The target is a DNA-binding protein from Rhodobacterales, or possibly one domain of it. Its site is built from helices and loops, and pairs a cluster of charged side chains with a stretch of aromatic and aliphatic ones.

The target sequence is: MTAAATNLYLSVDQVALRYNVSKDSIWRWKRKGDFPAPVKLGGTTTRWRLADIEQWEVELACGFVASLSFEPDALMGR

The binder is a nanobody, which starts as: QVQLVESGGGLVQAEGSLRLSCLVSGDTDDDASMGWYRQAPGKQREFVARIFDAGLIFYADSVRGRFTISKDNSKKTLYLQMGSLQPEDTAVYYCRLVDLRPYWGQGTQVTVSS

Predicted structure:
């Protein structure tokens, strides 16, 4: 499958490139509770799941708001 | 603590325009993301627009091309310029800011008559 060029896990550099922002912006958004949490691969390597990034984009760009009593980013802790 | 106060709502005819303002007070920095949400009677609160530092902006598909979000950090004010308003845009509009937790304003009513 030629989709092997699709990276299922993104480094902070790759995430920053996706939005054309600095790496510092990505870390700041995460720290502020306003961006998906990363995962640790092998206990030491920090990456973002592409699926989590895409879901975050869907929830923001398509106007969906979770049916919970507060904003969508309240679900980030899952 | 952070407080958000919306203003600028009101009654407007279809195809009209309104500009909403959200004044930020309290101890927060200029790089917190902010946004607008709305809730019509009997419906879930829905996303309208969001602005991050560095200029990244998202809009709901239903308002793209009609609404413009902007922020003036010197006035600590978030704006929503709403154009080509339709009755379906009738809702209470809420300002939102995220700094370690979400903060919400009290909302401002926008009513669009046909």

Every structure and outcome here is computed, and none rests on a measurement. Numbering runs sequentially along each chain, without an antibody scheme. Each variant carries substitutions in the nanobody and is compared with the reference, the best design so far, from which it is made.

The first variant has arginine in place of Asp31 in CDR1 and leucine in place of Phe52 in CDR2. Asp31 forms salt bridges with target Arg28 and Lys32, while Phe52 lies against target Trp29, Asp34 and Trp56. The variant is predicted to bind worse and has no reliable pose. Charge repulsion and the loss of an aromatic face are both plausible causes.

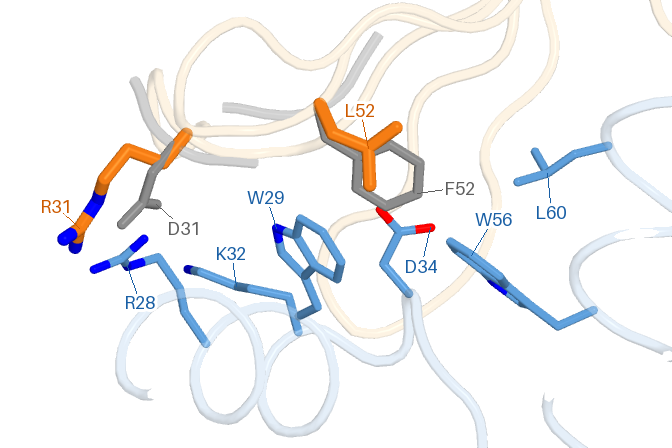
Arginine in place of Asp31 and leucine in place of Phe52, old side chains gray and new ones orange, with target residues including Arg28, Trp29 and Lys32 in blue. These views use one predicted model apiece and draw its polar contacts as dashes; a bond that most other predictions lack is treated as absent in the text.

Next come glycine in place of Ala54, which grazes target Val21 and Ser25, and tyrosine in place of CDR3's Leu100, which meets target Lys32 through packing and a backbone hydrogen bond. Predicted binding is essentially unchanged, so the reference stays. The tyrosine keeps those contacts and adds packing and a hydrogen bond with target Arg31, without evident benefit.

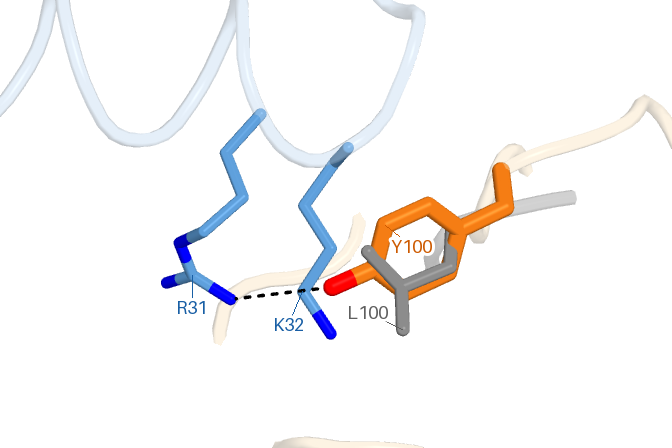
Tyrosine in place of Leu100, beside target Arg31 and Lys32.

Leucine in place of Phe52 is now combined with tyrosine in place of Phe58 and glycine in place of Asp99. The phenylalanines together cover target Trp29, Asp34, Trp56 and Leu60, and Asp99 pairs with target Lys32. This variant comes out behind in the prediction, with no dependable placement. Leu52 is common to both setbacks so far, which makes it a suspect.

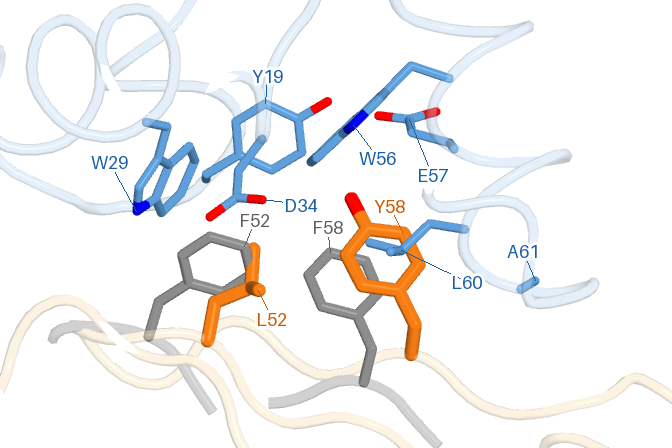
Tyrosine in place of Phe58 and leucine in place of Phe52, near target Trp29, Trp56 and Leu60.

Another variant puts serine in place of Asp31, tyrosine in place of Arg50 and asparagine in place of Tyr59. Asp31 pairs with target Arg28 and Lys32, Arg50 bridges to target Asp34 and touches Leu60, and Tyr59 has no steady partner. In silico it is about level with the reference, which is kept. In a shifted pose, Tyr50 hydrogen-bonds to target Asp34 and retains the Leu60 contact, perhaps compensating for the lost salt bridge, while Ser31 only brushes the target.

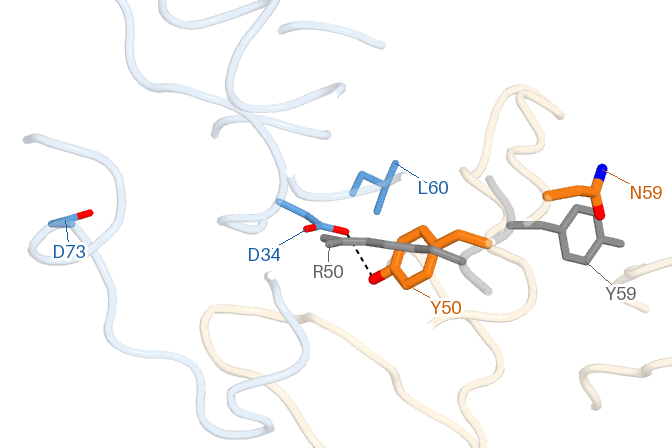
Tyrosine in place of Arg50 and asparagine in place of Tyr59, with target Asp34, Leu60 and Asp73.

Methionine in place of Leu56 comes with isoleucine in place of Tyr59 and lysine in place of Pro102. Leu56 rests on target Tyr19 and Trp29, Tyr59 is unengaged, and Pro102 skims target Glu71. Predicted binding is reduced, and the pose is uncertain. Flexible methionine may fit the aromatic patch less well than branched leucine, though the other substitutions could be responsible.

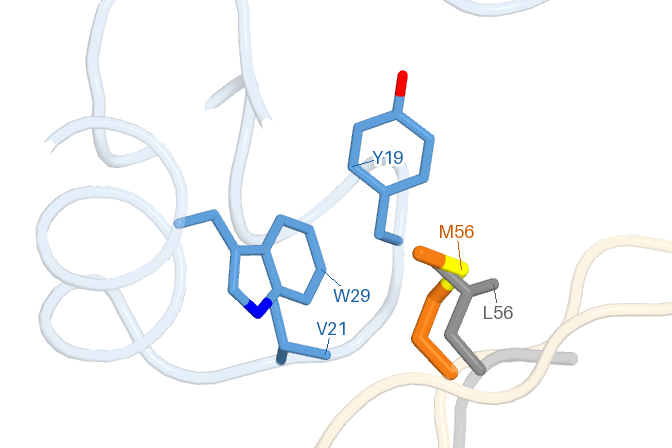
Methionine in place of Leu56, near target Tyr19, Val21 and Trp29.

The next pairing is alanine in place of Asp31, the partner of target Arg28 and Lys32, with glycine in place of Ala54, close to target Val21 and Ser25. It comes out ahead in the prediction and becomes the reference. The pose shifts: Ala31 lies against both basic side chains, binder Asp99 gains packing with target Lys32, and binder Asp53 now uses its backbone to hydrogen-bond to target Trp29. Smaller side chains may let the loops settle differently, although Gly54 brings no gain when paired with Tyr100.

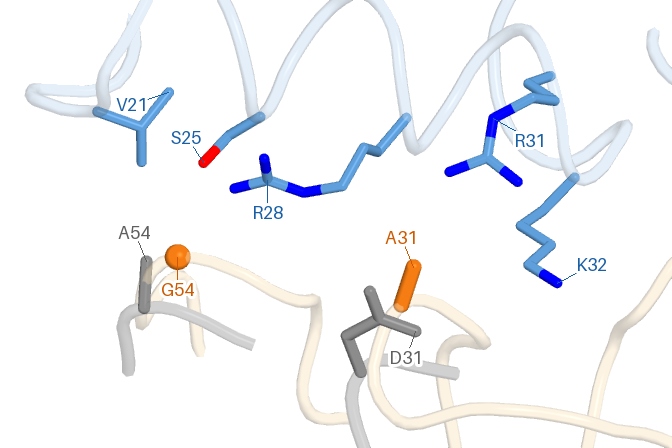
Alanine in place of Asp31 and glycine in place of Ala54, with target Val21, Ser25, Arg28 and Lys32.

Onto this background go alanine in place of Asp29, aspartate in place of Gly54 and tryptophan in place of Phe58. Asp29 bridges to target Lys32, Gly54 lightly meets target Val21 and Ser25, and Phe58 touches target Leu60. The variant is predicted to bind far worse, and no clear pose emerges. A lost charge pair and added bulk in CDR2 could each contribute.

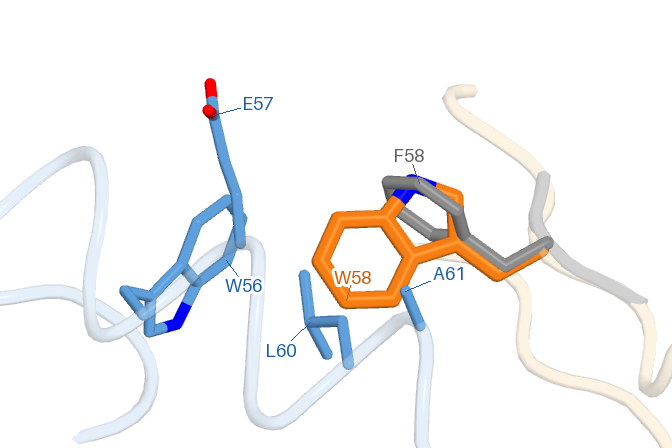
Tryptophan in place of Phe58, near target Trp56, Glu57, Leu60 and Ala61.

Glycine in place of Ala32, isoleucine in place of Phe52 and aspartate in place of Leu100 alter all three CDRs. Ala32 just reaches target Lys32, Leu100 holds that lysine's backbone, and Phe52 sits among target Trp29, Asp34, Trp56 and Leu60. The combination underperforms badly in silico and cannot be placed with confidence. Again an aliphatic residue at position 52 accompanies a loss, suggesting that the ring matters.

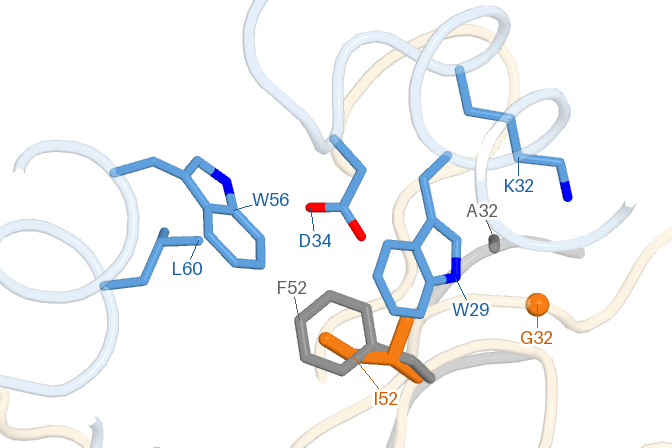
Isoleucine in place of Phe52 and glycine in place of Ala32, with target Trp29, Lys32 and Trp56.

The following variant has tryptophan in place of Phe52, aspartate in place of Ala31 and aspartate in place of Pro102. Phe52 occupies the patch around the target's tryptophans, Ala31 lies on target Arg28 and Lys32, and Pro102 has no lasting contact. Predicted binding is improved, and all three are carried forward.

Trp52 packs against target Trp29, Trp56 and Leu60 and hydrogen-bonds with Asp34, including its backbone. The pose moves, and framework Phe47 and Asp61 gain backbone hydrogen bonds to target Gly63 and Ala61, respectively, while several contacts with target Lys32 lapse. Binder Asp31 and Asp102 hardly engage, so the likeliest contributor is the indole, which offers both a broad face and a hydrogen-bond donor.

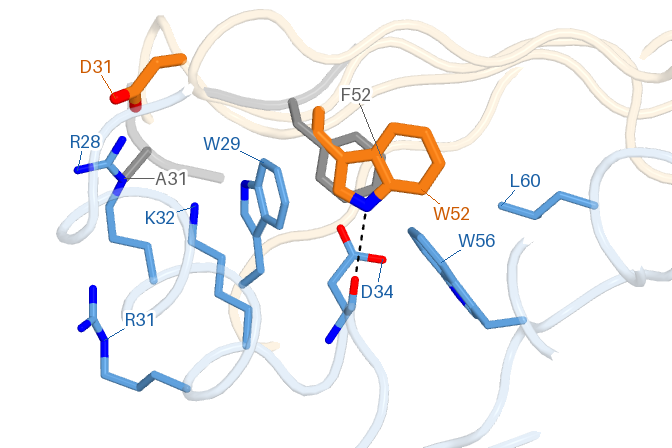
Tryptophan in place of Phe52 and aspartate in place of Ala31, with target Arg28, Trp29, Asp34 and Trp56.

Glycine in place of Asp31 is then joined by tyrosine in place of Phe58 and aspartate in place of Val98. Asp31 grazes target Arg28, Phe58 contacts target Trp56, Glu57 and Leu60, and Val98 leans on target Asp34. The variant falls far behind in the prediction, without a settled pose. A carboxylate at position 98 could well repel the target's aspartate.

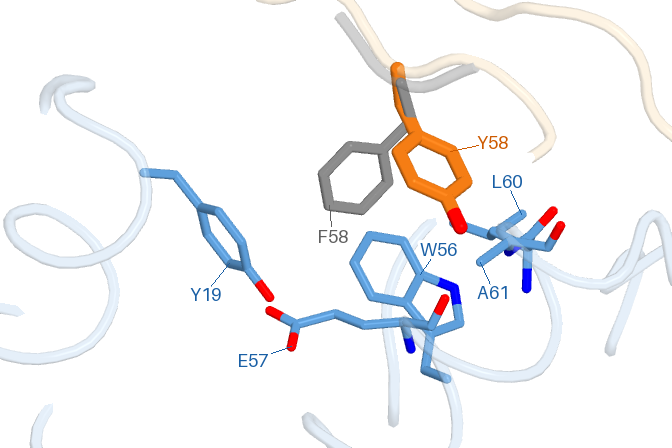
Tyrosine in place of Phe58, beside target Trp56, Glu57 and Leu60.

Histidine in place of Phe58 changes the same ring over target Trp56, Glu57 and Leu60, and comes with tyrosine in place of Arg96, which has no regular partner. Predicted binding is sharply reduced. With no trustworthy pose, one can only suppose that polar histidine suits this largely hydrophobic surface poorly, or that Tyr96 is hard to accommodate.

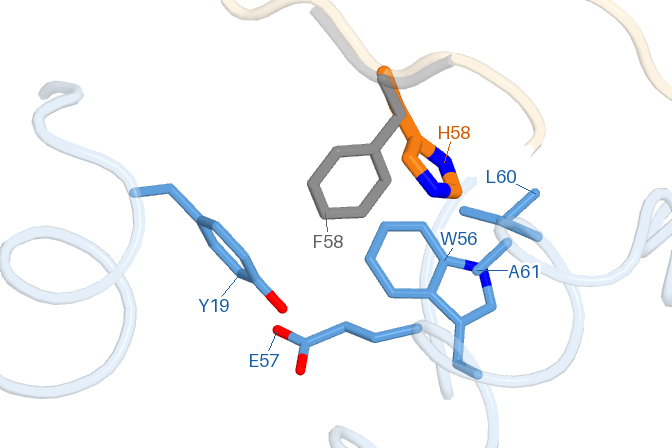
Histidine in place of Phe58, near target Tyr19, Trp56 and Leu60.

Next are glutamine in place of Ser33, phenylalanine in place of Leu100 and aspartate in place of Arg101. Ser33 hydrogen-bonds to target Asp34, Leu100 now only brushes target Arg31, and Arg101 makes no steady contact. This variant is predicted to bind much worse, and its placement is unresolved. Glutamine may be too long to reproduce serine's close-range hydrogen bond.

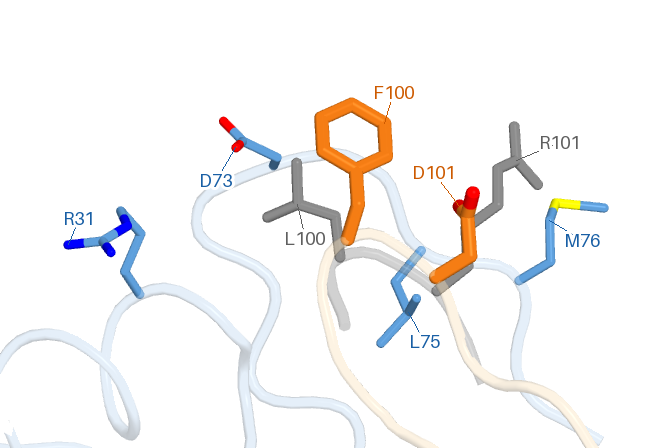
Phenylalanine in place of Leu100 and aspartate in place of Arg101, with target Arg31, Asp73, Leu75 and Met76.

Within CDR2, asparagine in place of Asp53 is paired with serine in place of Phe58. Asp53 bridges to target Arg28 and Lys32 and hydrogen-bonds to Trp29, while Phe58 covers target Trp56, Glu57 and Leu60. The pair underperforms heavily in silico, yielding no convincing pose. One substitution removes a charge and the other a nonpolar surface, and either could explain the loss.

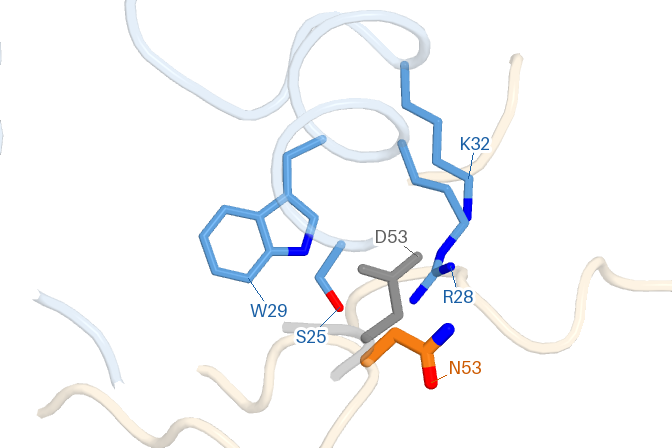
Asparagine in place of Asp53, among target Ser25, Arg28, Trp29 and Lys32.

Another variant has glutamate in place of Asp53, tryptophan in place of Ala32 and tyrosine in place of Asp102. Asp53 engages target Arg28, Trp29 and Lys32, Ala32 skims that lysine, and Asp102 has no steady partner. Predicted binding drops steeply, and the pose is in doubt. Glutamate preserves the charge, so its extra reach or the bulk of Trp32 may be at fault.

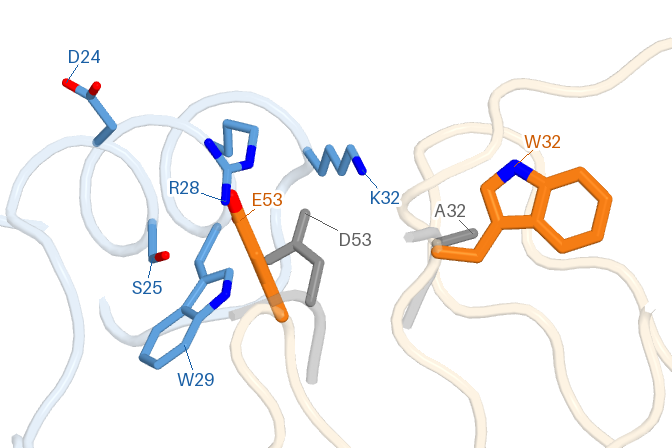
Glutamate in place of Asp53 and tryptophan in place of Ala32, near target Arg28, Trp29 and Lys32.

Lysine in place of Arg50, alanine in place of Val98 and glutamate in place of Asp99 follow. Arg50 pairs with target Asp34, Val98 packs against it, and Asp99 lightly touches target Lys32. The variant comes out far behind in the prediction, with no reliable geometry. Since tyrosine at position 50 is tolerated in an earlier variant, shape around the target's aspartate may matter more than charge alone.

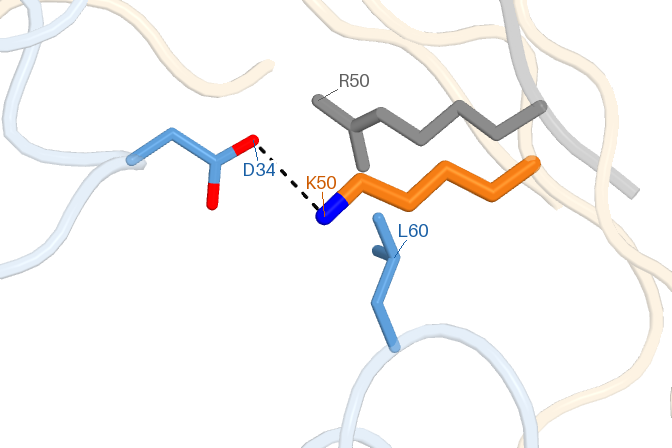
Lysine in place of Arg50, with target Asp34 and Leu60.

Phenylalanine in place of Trp52 arrives with valine in place of Thr28 and tyrosine in place of Leu100. Trp52 links the target's tryptophans and Asp34, Thr28 is unengaged, and Leu100 grazes target Arg31. Predicted binding is greatly reduced. Phe52 still packs in the patch but makes no hydrogen bond to target Asp34, and binder Phe47 loses its hold on target Gly63. New contacts from Tyr100 to target Arg31 and Lys32 do not compensate. This supports a role for the indole without isolating it.

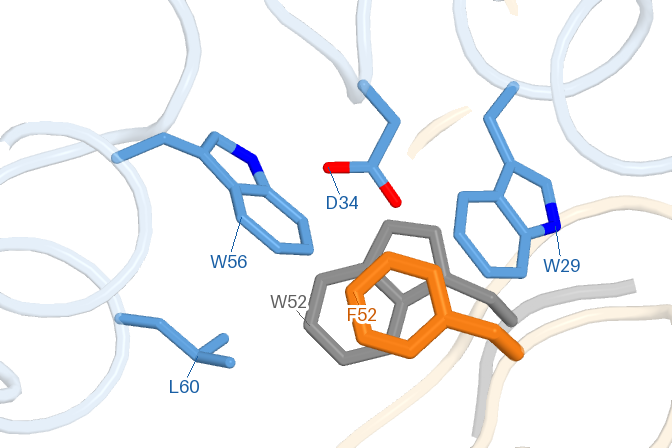
Phenylalanine in place of Trp52, among target Trp29, Asp34, Trp56 and Leu60.

Alanine in place of Val98, the neighbor of target Asp34, now accompanies leucine in place of Asp102, which lacks a stable contact. The variant is predicted to bind far worse and finds no definite pose. Both variants with Ala98 fare poorly, so valine's branched side chain may supply packing that a methyl group cannot.

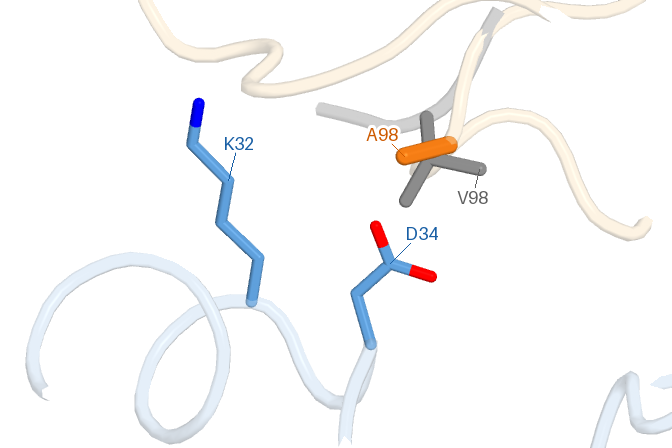
Alanine in place of Val98, beside target Lys32 and Asp34.

Then come leucine in place of Phe58, threonine in place of Arg96 and asparagine in place of Leu100. Phe58 spans target Trp56, Glu57 and Leu60, Arg96 has no steady partner, and Leu100 just reaches target Arg31. This variant outperforms the reference in silico and replaces it.

Leu58 keeps only the contact with target Trp56, so a ring is apparently dispensable here. Thr96 and framework Tyr37 now meet target Leu68, while Asn100 touches target Pro72 and restores the backbone hydrogen bond to Lys32. Binder Asp29 regains its salt bridge to that lysine, though Trp52 loses target Leu60 and keeps only its bond to the backbone of Asp34. The shorter side chain at position 96 may let the target's loop approach, but the gain belongs to the three substitutions together.

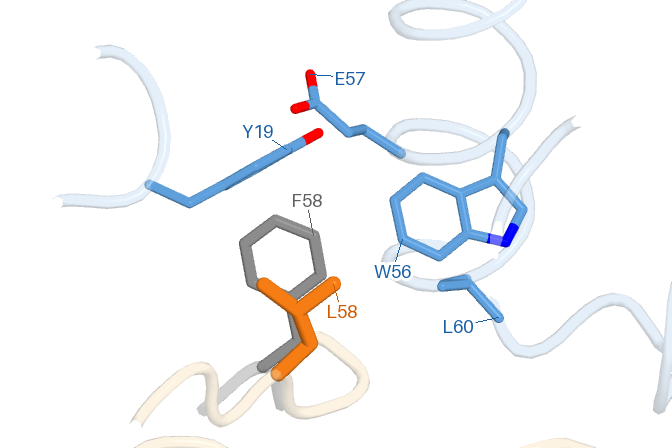
Leucine in place of Phe58, with target Tyr19, Trp56, Glu57 and Leu60.

A further variant has glutamate in place of Asp29, tyrosine in place of Val98 and valine in place of Asp102. Asp29 pairs with target Lys32, and Val98 now nestles among target Asp34, Leu68 and Ser69. Asp102 lies against target Leu68 and hydrogen-bonds to Ser69. Predicted binding is much reduced, with no secure pose. Tyrosine may overfill the space at position 98, and a valine side chain cannot make the aspartate's hydrogen bond.

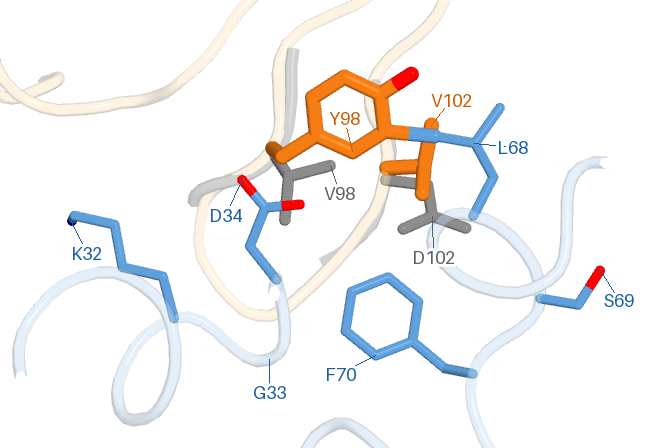
Tyrosine in place of Val98 and valine in place of Asp102, near target Asp34, Leu68 and Ser69.

The best design overall differs from the start by Trp52, Gly54, Leu58, Thr96, Asn100 and Asp102. It is predicted to bind far better than the starting nanobody, with moderate confidence in the modelled interface.

Its sequence is: QVQLVESGGGLVQAEGSLRLSCLVSGDTDDDASMGWYRQAPGKQREFVARIWDGGLILYADSVRGRFTISKDNSKKTLYLQMGSLQPEDTAVYYCTLVDNRDYWGQGTQVTVSS

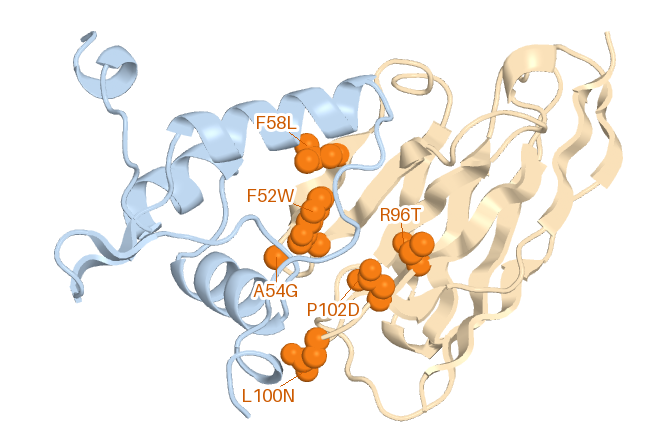
The whole final complex, with the target pale blue, the binder pale orange and the side chains that differ from the start as orange spheres.

The predictions favor a binder that covers target Tyr19, Trp29 and Trp56 with a hydrophobic CDR2. Tryptophan suits position 52, where it both packs and hydrogen-bonds, and leucines suit 56 and 58. Around target Asp34, the favored side chains are a small hydrogen-bonding serine at 33, a compact valine at 98 and arginine at 50, where tyrosine also appears tolerable. Binder aspartates at 29, 31, 53 and 99 complement target Arg28 and Lys32, although 31 can do without its charge. Against the target's loop from Gly63 to Pro72, the best model uses framework Tyr37, Phe47 and Trp104 together with short polar residues at 96, 100 and 102.

The predictions disfavor variants with an aliphatic residue at 52, a positive charge at 31, a longer side chain at 33, a polar or larger one at 58, or any tested replacement of Asp29, Asp53 or Val98. Each of these comes with other substitutions, so they are patterns to avoid rather than established single-residue effects.